Substitutions in a minibinder against a hemerythrin-like protein

The target is a hemerythrin-like domain-containing protein from Rhodospirillales.

Target sequence: MSAYEWTPDLSVGDAEIDHDHRELFRLFHLLEGGDPSEDLLGDIIGRLESYARTHFDREEALLRQYGYPDFDEHVKGHRLFIEWLDAVRNTYARSVETPFEIGATVNQFLGEWLVHHVQHEDLRYRDFIAAHKGGDE

Starting binder sequence: MSEREKFYKRINLMKKIATEFARKDPDLMNLYMIFYRLLLLLAEVEDDVEETAVKVFDRMAEASELKEYILERKDEVMKLFREIKAEALAQ

Here is the predicted structure of the unmutated complex.
């Protein structure tokens, strides 16, 4: 489970965003190691899309509130991810024959994306947020 | 082999190669996301030659909120497409 485990050194200094990250890791962990039924896979993909959209909205509102200088680049990653996930969902809706391959695709790529996004993109704004929490910057 | 079986074999290969590329150069994640979306769209098409891949790429970019950002990366994505296809043929 190490690839999808949230640890305290991944904290971005905001409790609500940290909770979102932990929940996204948990959802991706549910896709690990199994051959899910068609109904279960569709449910998990739907929950991931819904939660990711809500999480990104929350994160973007936070970054906008603080005037994060790299906001536009950060948002591009969010938009590409949502468009990709929508493409996966549409492919799944048209292909009723092999939910395992779509589930494996979601599990593999999303897990790698999430870890990379948190480690390299979200942690970049951590110092910016800490400065605002500690003073009037 | 049915067209459905060929489709799923291509998806499995594309997934493996895309994941390997992401691990080799994690700073290119946005580029890989665009490329992987192209691969998903190509899996729904009967023909994946480069000319068709270019047309599918252009349609993908036109449908995106990030049209210009995606178009700016067309040459890089098409380079990845050629490299992955060459690697798949060598196997």
């Amino acid at each position: 489970m190490s690839a999808y485990e949230w640890t305290p050194d991944l904290s971005v200094g905001d409790a609500e965003i940290d909770h979102d990250h932990r929940e996204l890791f948990r959802l991706f962990h549910l896709l690990e190691g199994g051959d899910p039924s068609e109904d279960l896979l569709g449910d998990i993909i739907g929950r991931l899309e819904s939660y990711a959209r809500t999480h990104f909205d929350r994160e973007e509102a936070l970054l906008r509130q603080y005037g994060y200088p790299d906001f536009d680049e950060h948002v591009k990653g969010h938009r590409l991810f949502i468009e990709w996930l929508d493409a996966v969902r549409n492919t799944y809706a048209r292909s009723v024959e092999t939910p395992f391959e779509i589930g494996a695709t979601v599990n593999q790529f999303l897990g790698e994306w999430l870890v990379h996004h948190v480690q390299h993109e979200d942690l970049r704004y951590r110092d910016f947020i800490a400065a605002h929490k500690g003073g009037d910057e | 082999m049915s067209e459905r079986e060929k489709f799923y074999k291509r998806i499995n290969l594309m997934k493996k190669i895309a994941t390997e590329f992401a691990r080799k150069d994690p700073d290119l994640m946005n580029l890989y996301m665009i490329f992987y979306r192209l691969l998903l769209l190509l899996a729904e098409v009967e023909d994946d030659v480069e000319e068709t891949a270019v047309k599918v790429f252009d349609r993908m970019a036109e449908a995106s909120e990030l049209k210009e950002y995606i178009l700016e990366r067309k040459d890089e994505v098409m380079k990845l497409f050629r490299e992955i296809k060459a690697e798949a043929l060598a196997q």

All structures and binding effects described here are computed predictions, not measurements.

1. Problem: Does Y36I+E65Q compromise recognition of the target relative to the reference (the best design so far, initially the starting binder)? Solution: Yes, predicted recognition is severely compromised, and no reliable complex emerges. In the reference, binder Tyr36 on helix 2 lies against target Trp84, Thr105 and Phe109, while loop residue Glu65 pairs with target Arg79. Losing the ring or the charge could be responsible.

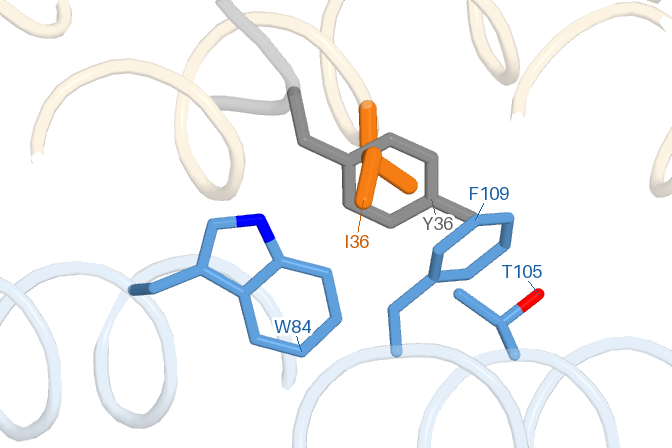
Y36I, with the old side chain gray, the new one orange, and target Trp84, Thr105 and Phe109 blue. These views use one predicted model apiece and draw its polar contacts as dashes; only those that persist from model to model count as bonds in the text.

2. Problem: Does I34K+Y36F+S64R make the binder stickier? Solution: No, it is predicted to be far less sticky, with no dependable binding geometry. Binder Ile34 normally covers target Leu80, and Ser64 hydrogen-bonds to target Glu83. The mutant puts a charge beside that leucine, replaces the small serine and removes the Tyr36 hydroxyl, so even the conservative Y36F cannot be judged separately.

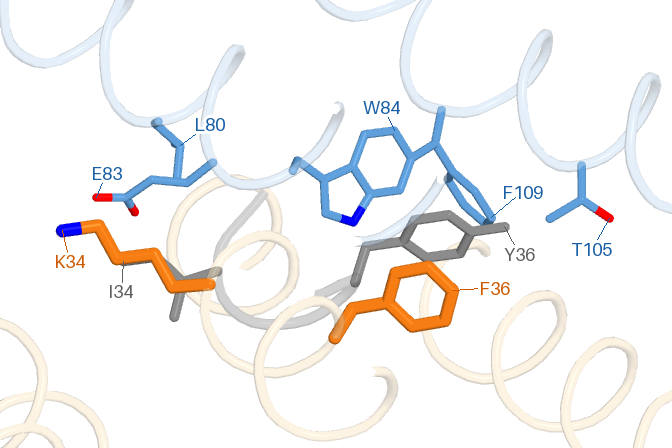
Y36F and I34K with target Leu80, Glu83, Trp84, Thr105 and Phe109.

3. Problem: Which is expected to bind more tightly, E44R+E65Q or the reference? Solution: The reference, by far; the mutant cannot be placed with confidence. Binder Glu44 hydrogen-bonds to target Thr91 and forms a salt bridge with Arg94, which an arginine might repel. E65Q has now appeared in two large losses, but never alone.

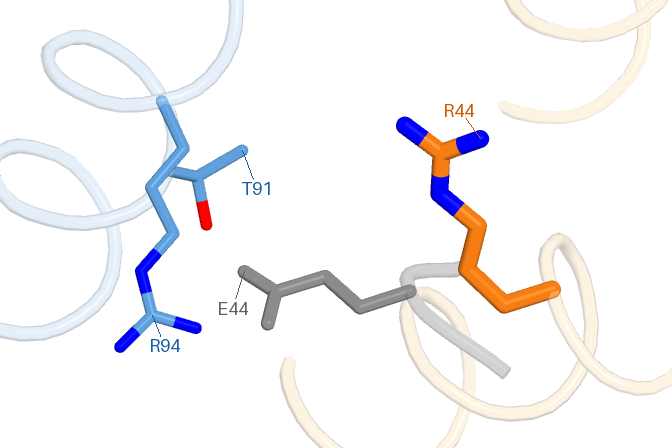
E44R, laid onto the earlier design's pose, with target Thr91 and Arg94.

4. Problem: What consequence does Y8N+D27L have for binding? Solution: Predicted binding becomes much weaker, and the docking is uncertain. Binder Tyr8 on helix 1 only grazes target Glu101, and loop residue Asp27 has no lasting partner. These contacts do not explain the loss; an effect on the binder's own fold is possible.

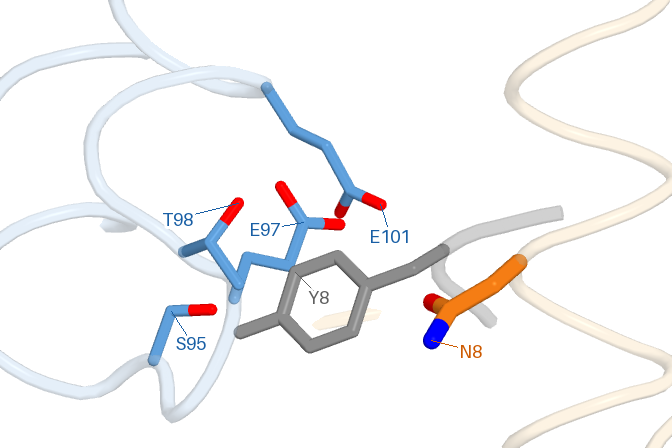
Y8N with target Ser95, Glu97, Thr98 and Glu101.

5. Problem: Does F21R+E44A compromise recognition? Solution: No, predicted recognition improves. Binder position 21 stays off the target, and Ala44 merely brushes target Thr91, giving up the glutamate's hydrogen bond and salt bridge. Elsewhere, binder Pro26 gains contact with target His120 and binder Asn30 hydrogen-bonds to Glu73, while binder Met33 leaves Trp84. The bridge to target Arg94 appears dispensable, though neither substitution can be credited alone. This mutant becomes the reference.

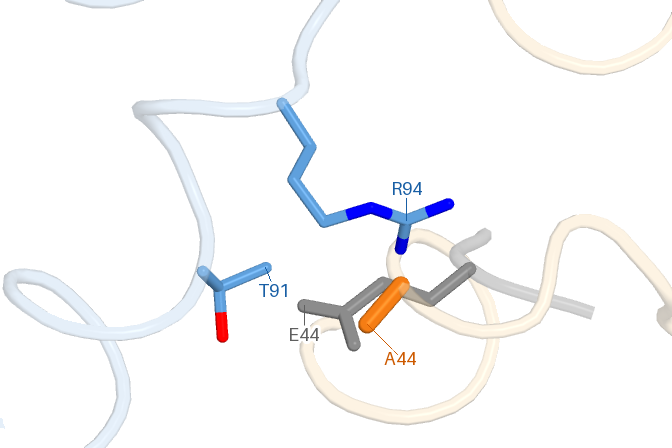
E44A with target Thr91 and Arg94.

6. Problem: Does R23V+L66R make the binder stickier? Solution: No, the modelled binder is far less sticky and finds no convincing position. Valine cannot keep binder Arg23's salt bridge to target Glu112. Binder Leu66 rests against target Lys76, Arg79 and Leu80, where an arginine would plausibly meet repulsion from the two basic residues.

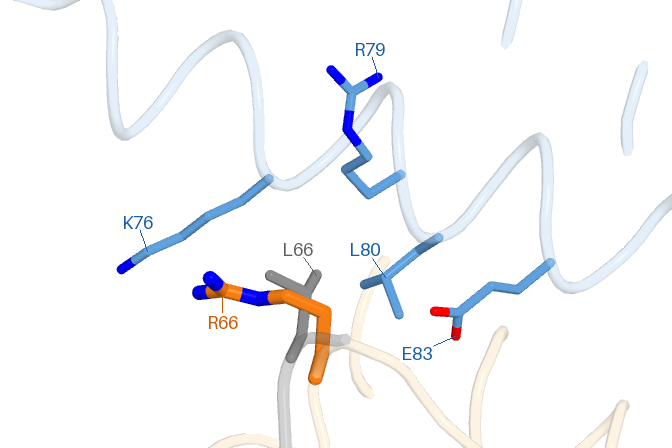
L66R with target Lys76, Arg79, Leu80 and Glu83.

7. Problem: Compare Y36R+A44V with the reference: which binds more tightly? Solution: The reference, by a wide predicted margin; the mutant's placement is unreliable. Binder Tyr36 contacts target Trp84 and Phe109, an aromatic patch that may tolerate a charge poorly. Valine also adds branched bulk near target Thr91 and suits a helix less well than alanine.

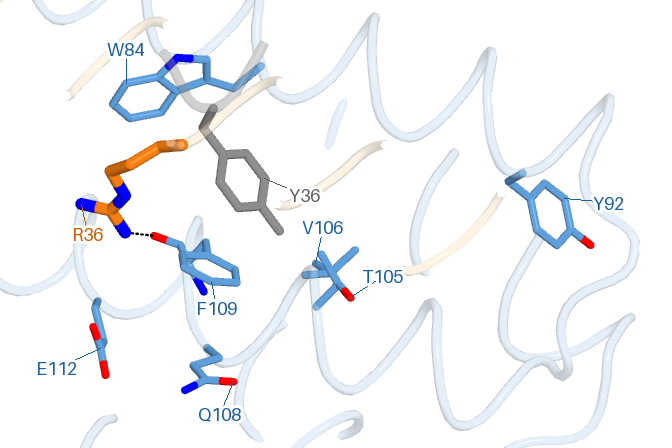
Y36R with target Trp84, Phe109 and neighboring residues.

8. Problem: What consequence does R4W+V45Y have for binding? Solution: Predicted binding probably becomes weaker. Neither original binder residue holds onto the target. Trp4 now reaches target Pro99, Tyr45 finds no partner, and binder Met33 regains target Trp84. The added contacts do not account for the likely decline.

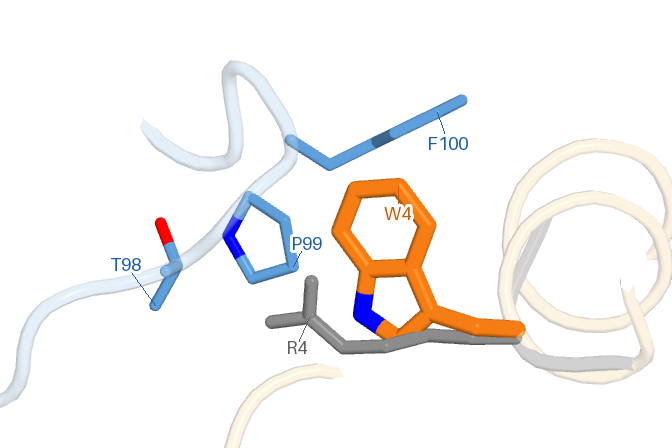
R4W, with the old binder laid onto the new pose, beside target Thr98, Pro99 and Phe100.

9. Problem: Does R23H+Y69R compromise recognition? Solution: Yes, severely in the prediction, which yields no trustworthy complex. Histidine is shorter than binder Arg23 and mostly neutral, so the salt bridge to target Glu112 is unlikely to survive. Binder Tyr69 on helix 4 hydrogen-bonds to target Glu73 and leans on Lys76; arginine might suit the first but repel the second.

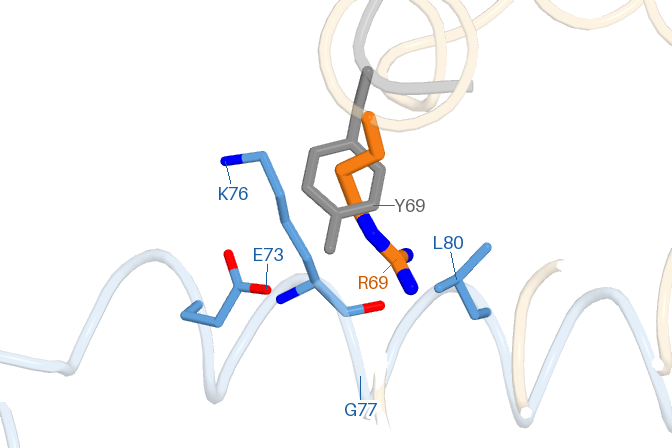
Y69R, laid onto the earlier design's pose, with target Glu73, Lys76, Gly77 and Leu80.

10. Problem: Does N12Y+K16Y make the binder stickier? Solution: No, it is predicted to be about equally sticky. On helix 1, binder Asn12 skims target Glu101 and Thr105, and Lys16 skims Gln108. Neither tyrosine makes a persistent contact, although binder Asp27 gains a hydrogen bond to target His120. These peripheral positions seem to tolerate rings without using them. The reference stays.

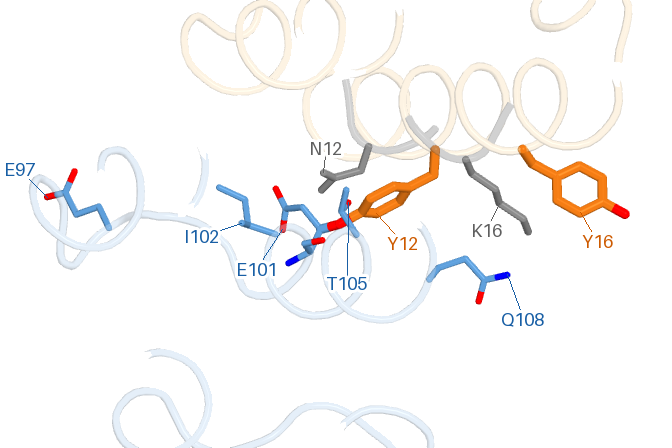
N12Y and K16Y with target Glu101, Thr105, Gln108 and nearby residues.

11. Problem: Which is expected to bind more tightly, R23K+L40N+A44Y or the reference? Solution: The reference. Binder Lys23 touches target Glu112 and His116 but lacks the arginine's salt bridge. Binder Leu40 covers target Ala87, Val88 and Thr91, whereas Asn40 contacts only Trp84, and Tyr44 just grazes target Arg94. Binder Pro26 also loses its backbone hydrogen bond to His116. Placing a polar amide by a largely nonpolar patch plausibly contributes.

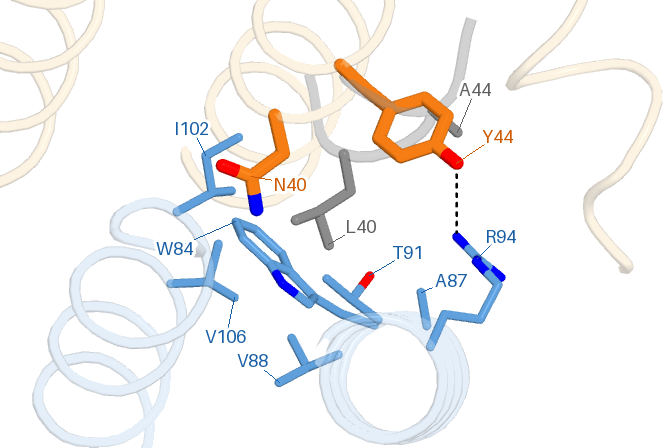
L40N and A44Y with target Trp84, Ala87, Val88, Thr91, Arg94 and neighbors.

12. Problem: What consequence does Y8F+K16Q+Y36H have for binding? Solution: Predicted binding becomes stronger. Binder position 8 has no stable target contact before or after, and position 16 loses its faint touch on target Gln108. Binder His36 keeps target Phe109 but releases Trp84, and binder Met29 now meets Phe109 too. A smaller ring may let helix 2 settle better, but the substitutions are not separated. This mutant becomes the reference.

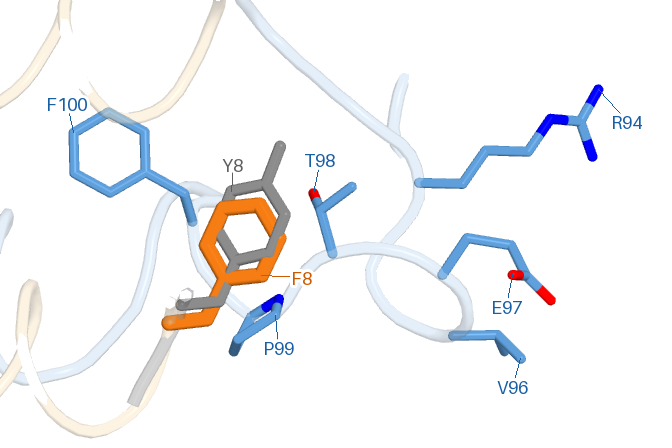
Y8F with target Arg94 and the stretch from Val96 to Phe100.

13. Problem: Does N30D+H36Y compromise recognition? Solution: Yes, predicted recognition suffers greatly. Binder Asp30 stays on target Leu80 but loses the asparagine's hydrogen bond to Glu73, which it may repel. Tyr36 recovers target Trp84, yet binder Thr19 leaves Gln108 and Glu112, and binder Pro26 shifts from His120 to His116. Earlier references accommodate Tyr36, making the new acid a suspect, though the reversion could also matter.

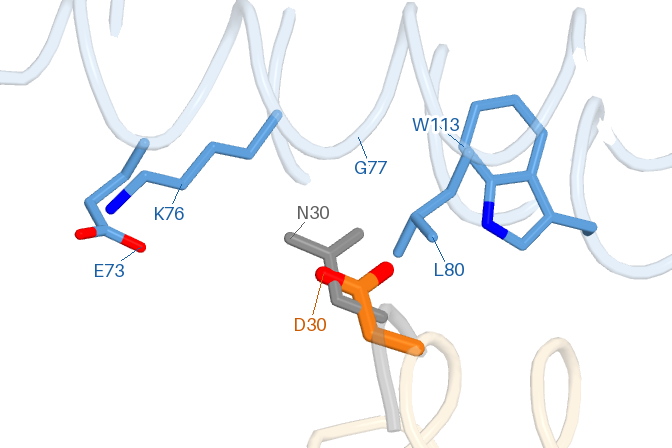
N30D with target Glu73, Lys76, Gly77, Leu80 and Trp113.

14. Problem: Does K15E+Q16Y make the binder stickier? Solution: No, it is computed to be far less sticky, with no credible docking. Binder Lys15 lies against target Thr105 and hydrogen-bonds to it, while Gln16 has no regular partner. Since Tyr16 is tolerated in mutant 10, the likelier cause is Glu15, which brings negative charge toward an acid-rich target surface.

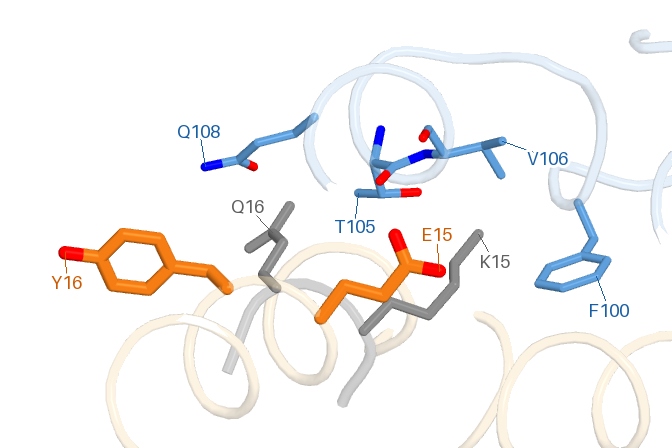
K15E and Q16Y, laid onto the earlier design's pose, with target Phe100, Thr105, Val106 and Gln108.

15. Problem: Compare F8I+R37H with the reference: which binds more tightly? Solution: The reference, by far, according to the prediction. Binder position 8 remains unengaged. His37 lies against target Trp84 but gives up Arg37's salt bridge to Glu83, and binder Asn30 and Tyr69 both lose their hold on target Glu73. The long, charged arginine may help position this side of the interface, although Ile8 could share responsibility.

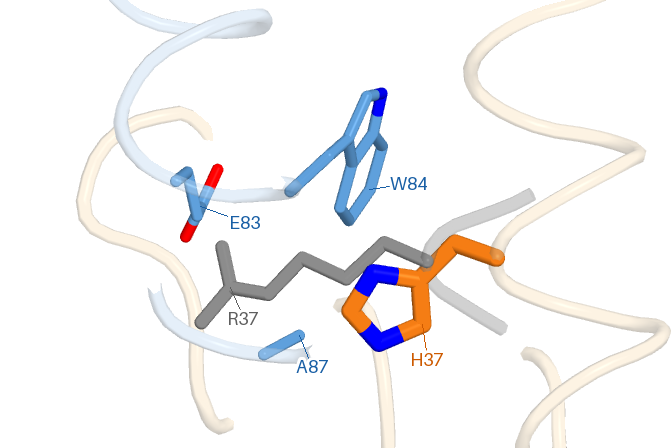
R37H with target Glu83, Trp84 and Ala87.

16. Problem: What consequence does K15M+M29F have for binding? Solution: Predicted binding strengthens. Binder Met15 trades the lysine's contacts with target Thr105 for nonpolar contact with Ile102, and binder Asn12 now hydrogen-bonds to Thr105. Phe29 keeps the methionine's target partners, Phe109, Trp113 and His116, and adds Glu112. Binder Leu40 gains target Trp84, while the hydrogen bonds from binder Pro26 and Asn30 disappear. Better hydrophobic fit, from either substitution or both, may outweigh those losses. This mutant becomes the reference.

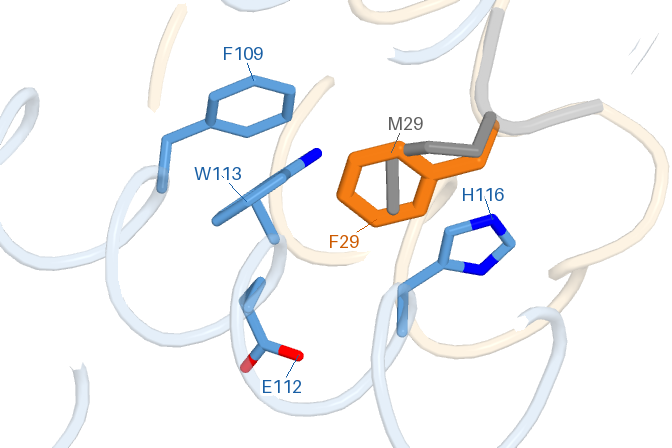
M29F with target Phe109, Glu112, Trp113 and His116.

17. Problem: Does R4H+L40R+L66A compromise recognition? Solution: Yes, predicted recognition falls sharply. Binder position 4 loses a marginal contact with target Glu97. Arg40 keeps target Val88, reaches Val106 and hydrogen-bonds to Thr91, but abandons Trp84 and Ala87. Ala66 only skims target Lys76, Leu80 and Glu83, where leucine fits snugly against Lys76, Arg79 and Leu80. Binder Phe8 also leaves target Thr98, and binder Arg37 leaves Trp84. Removing both leucines plausibly costs more than the hydrogen bond repays.

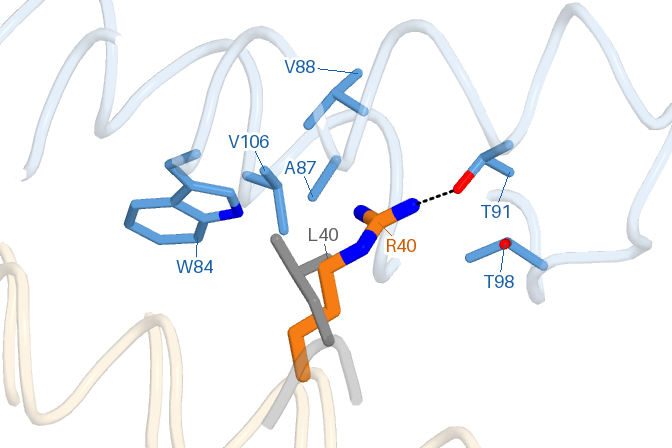
L40R with target Trp84, Ala87, Val88, Thr91, Thr98 and Val106.

The best design is mutant 16, carrying Y8F+K15M+K16Q+F21R+M29F+Y36H+E44A. It has a confidently modelled interface and is predicted to bind far better than the starting binder.

Final binder sequence: MSEREKFFKRINLMMQIATERARKDPDLFNLYMIFHRLLLLLAAVEDDVEETAVKVFDRMAEASELKEYILERKDEVMKLFREIKAEALAQ

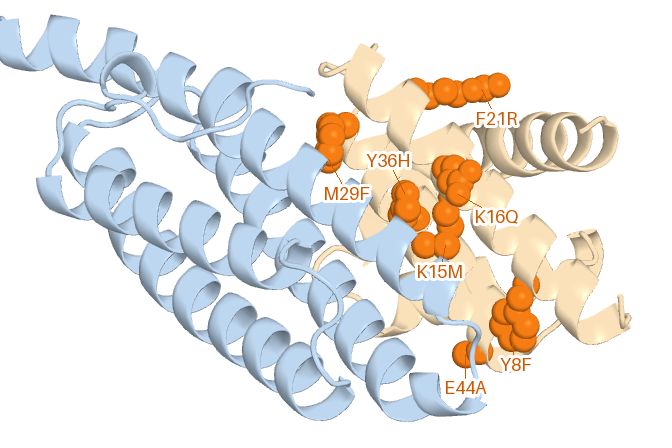
The final complex, with the target pale blue, the binder pale orange, and side chains that differ from the start as orange spheres.

The predictions favor nonpolar coverage of the target's helical face, chiefly by binder helix 2. Phe29 and Met33 meet target Phe109 and Trp113, with Met33 also on Leu80, Phe81 and Trp84. Leu40 covers target Trp84, Ala87, Val88 and Thr91, while binder Ile34, Leu66 and Ile70 gather around target Leu80. From helix 1, Phe8 and Met15 reach target Ile102. The best design has a compact histidine at binder position 36 and a small alanine at 44.

Around this core, the predictions favor keeping binder Arg37 by target Glu83, Arg23 by Glu112, Glu65 by Arg79, and Tyr69 by Glu73 and Lys76. They disfavor mutants with acids at binder positions 15 or 30, arginine at 36, 44, 66 or 69, or polar or shortened replacements for the leucines at 40 and 66. Because every mutant combines substitutions, these preferences for individual positions remain inferences.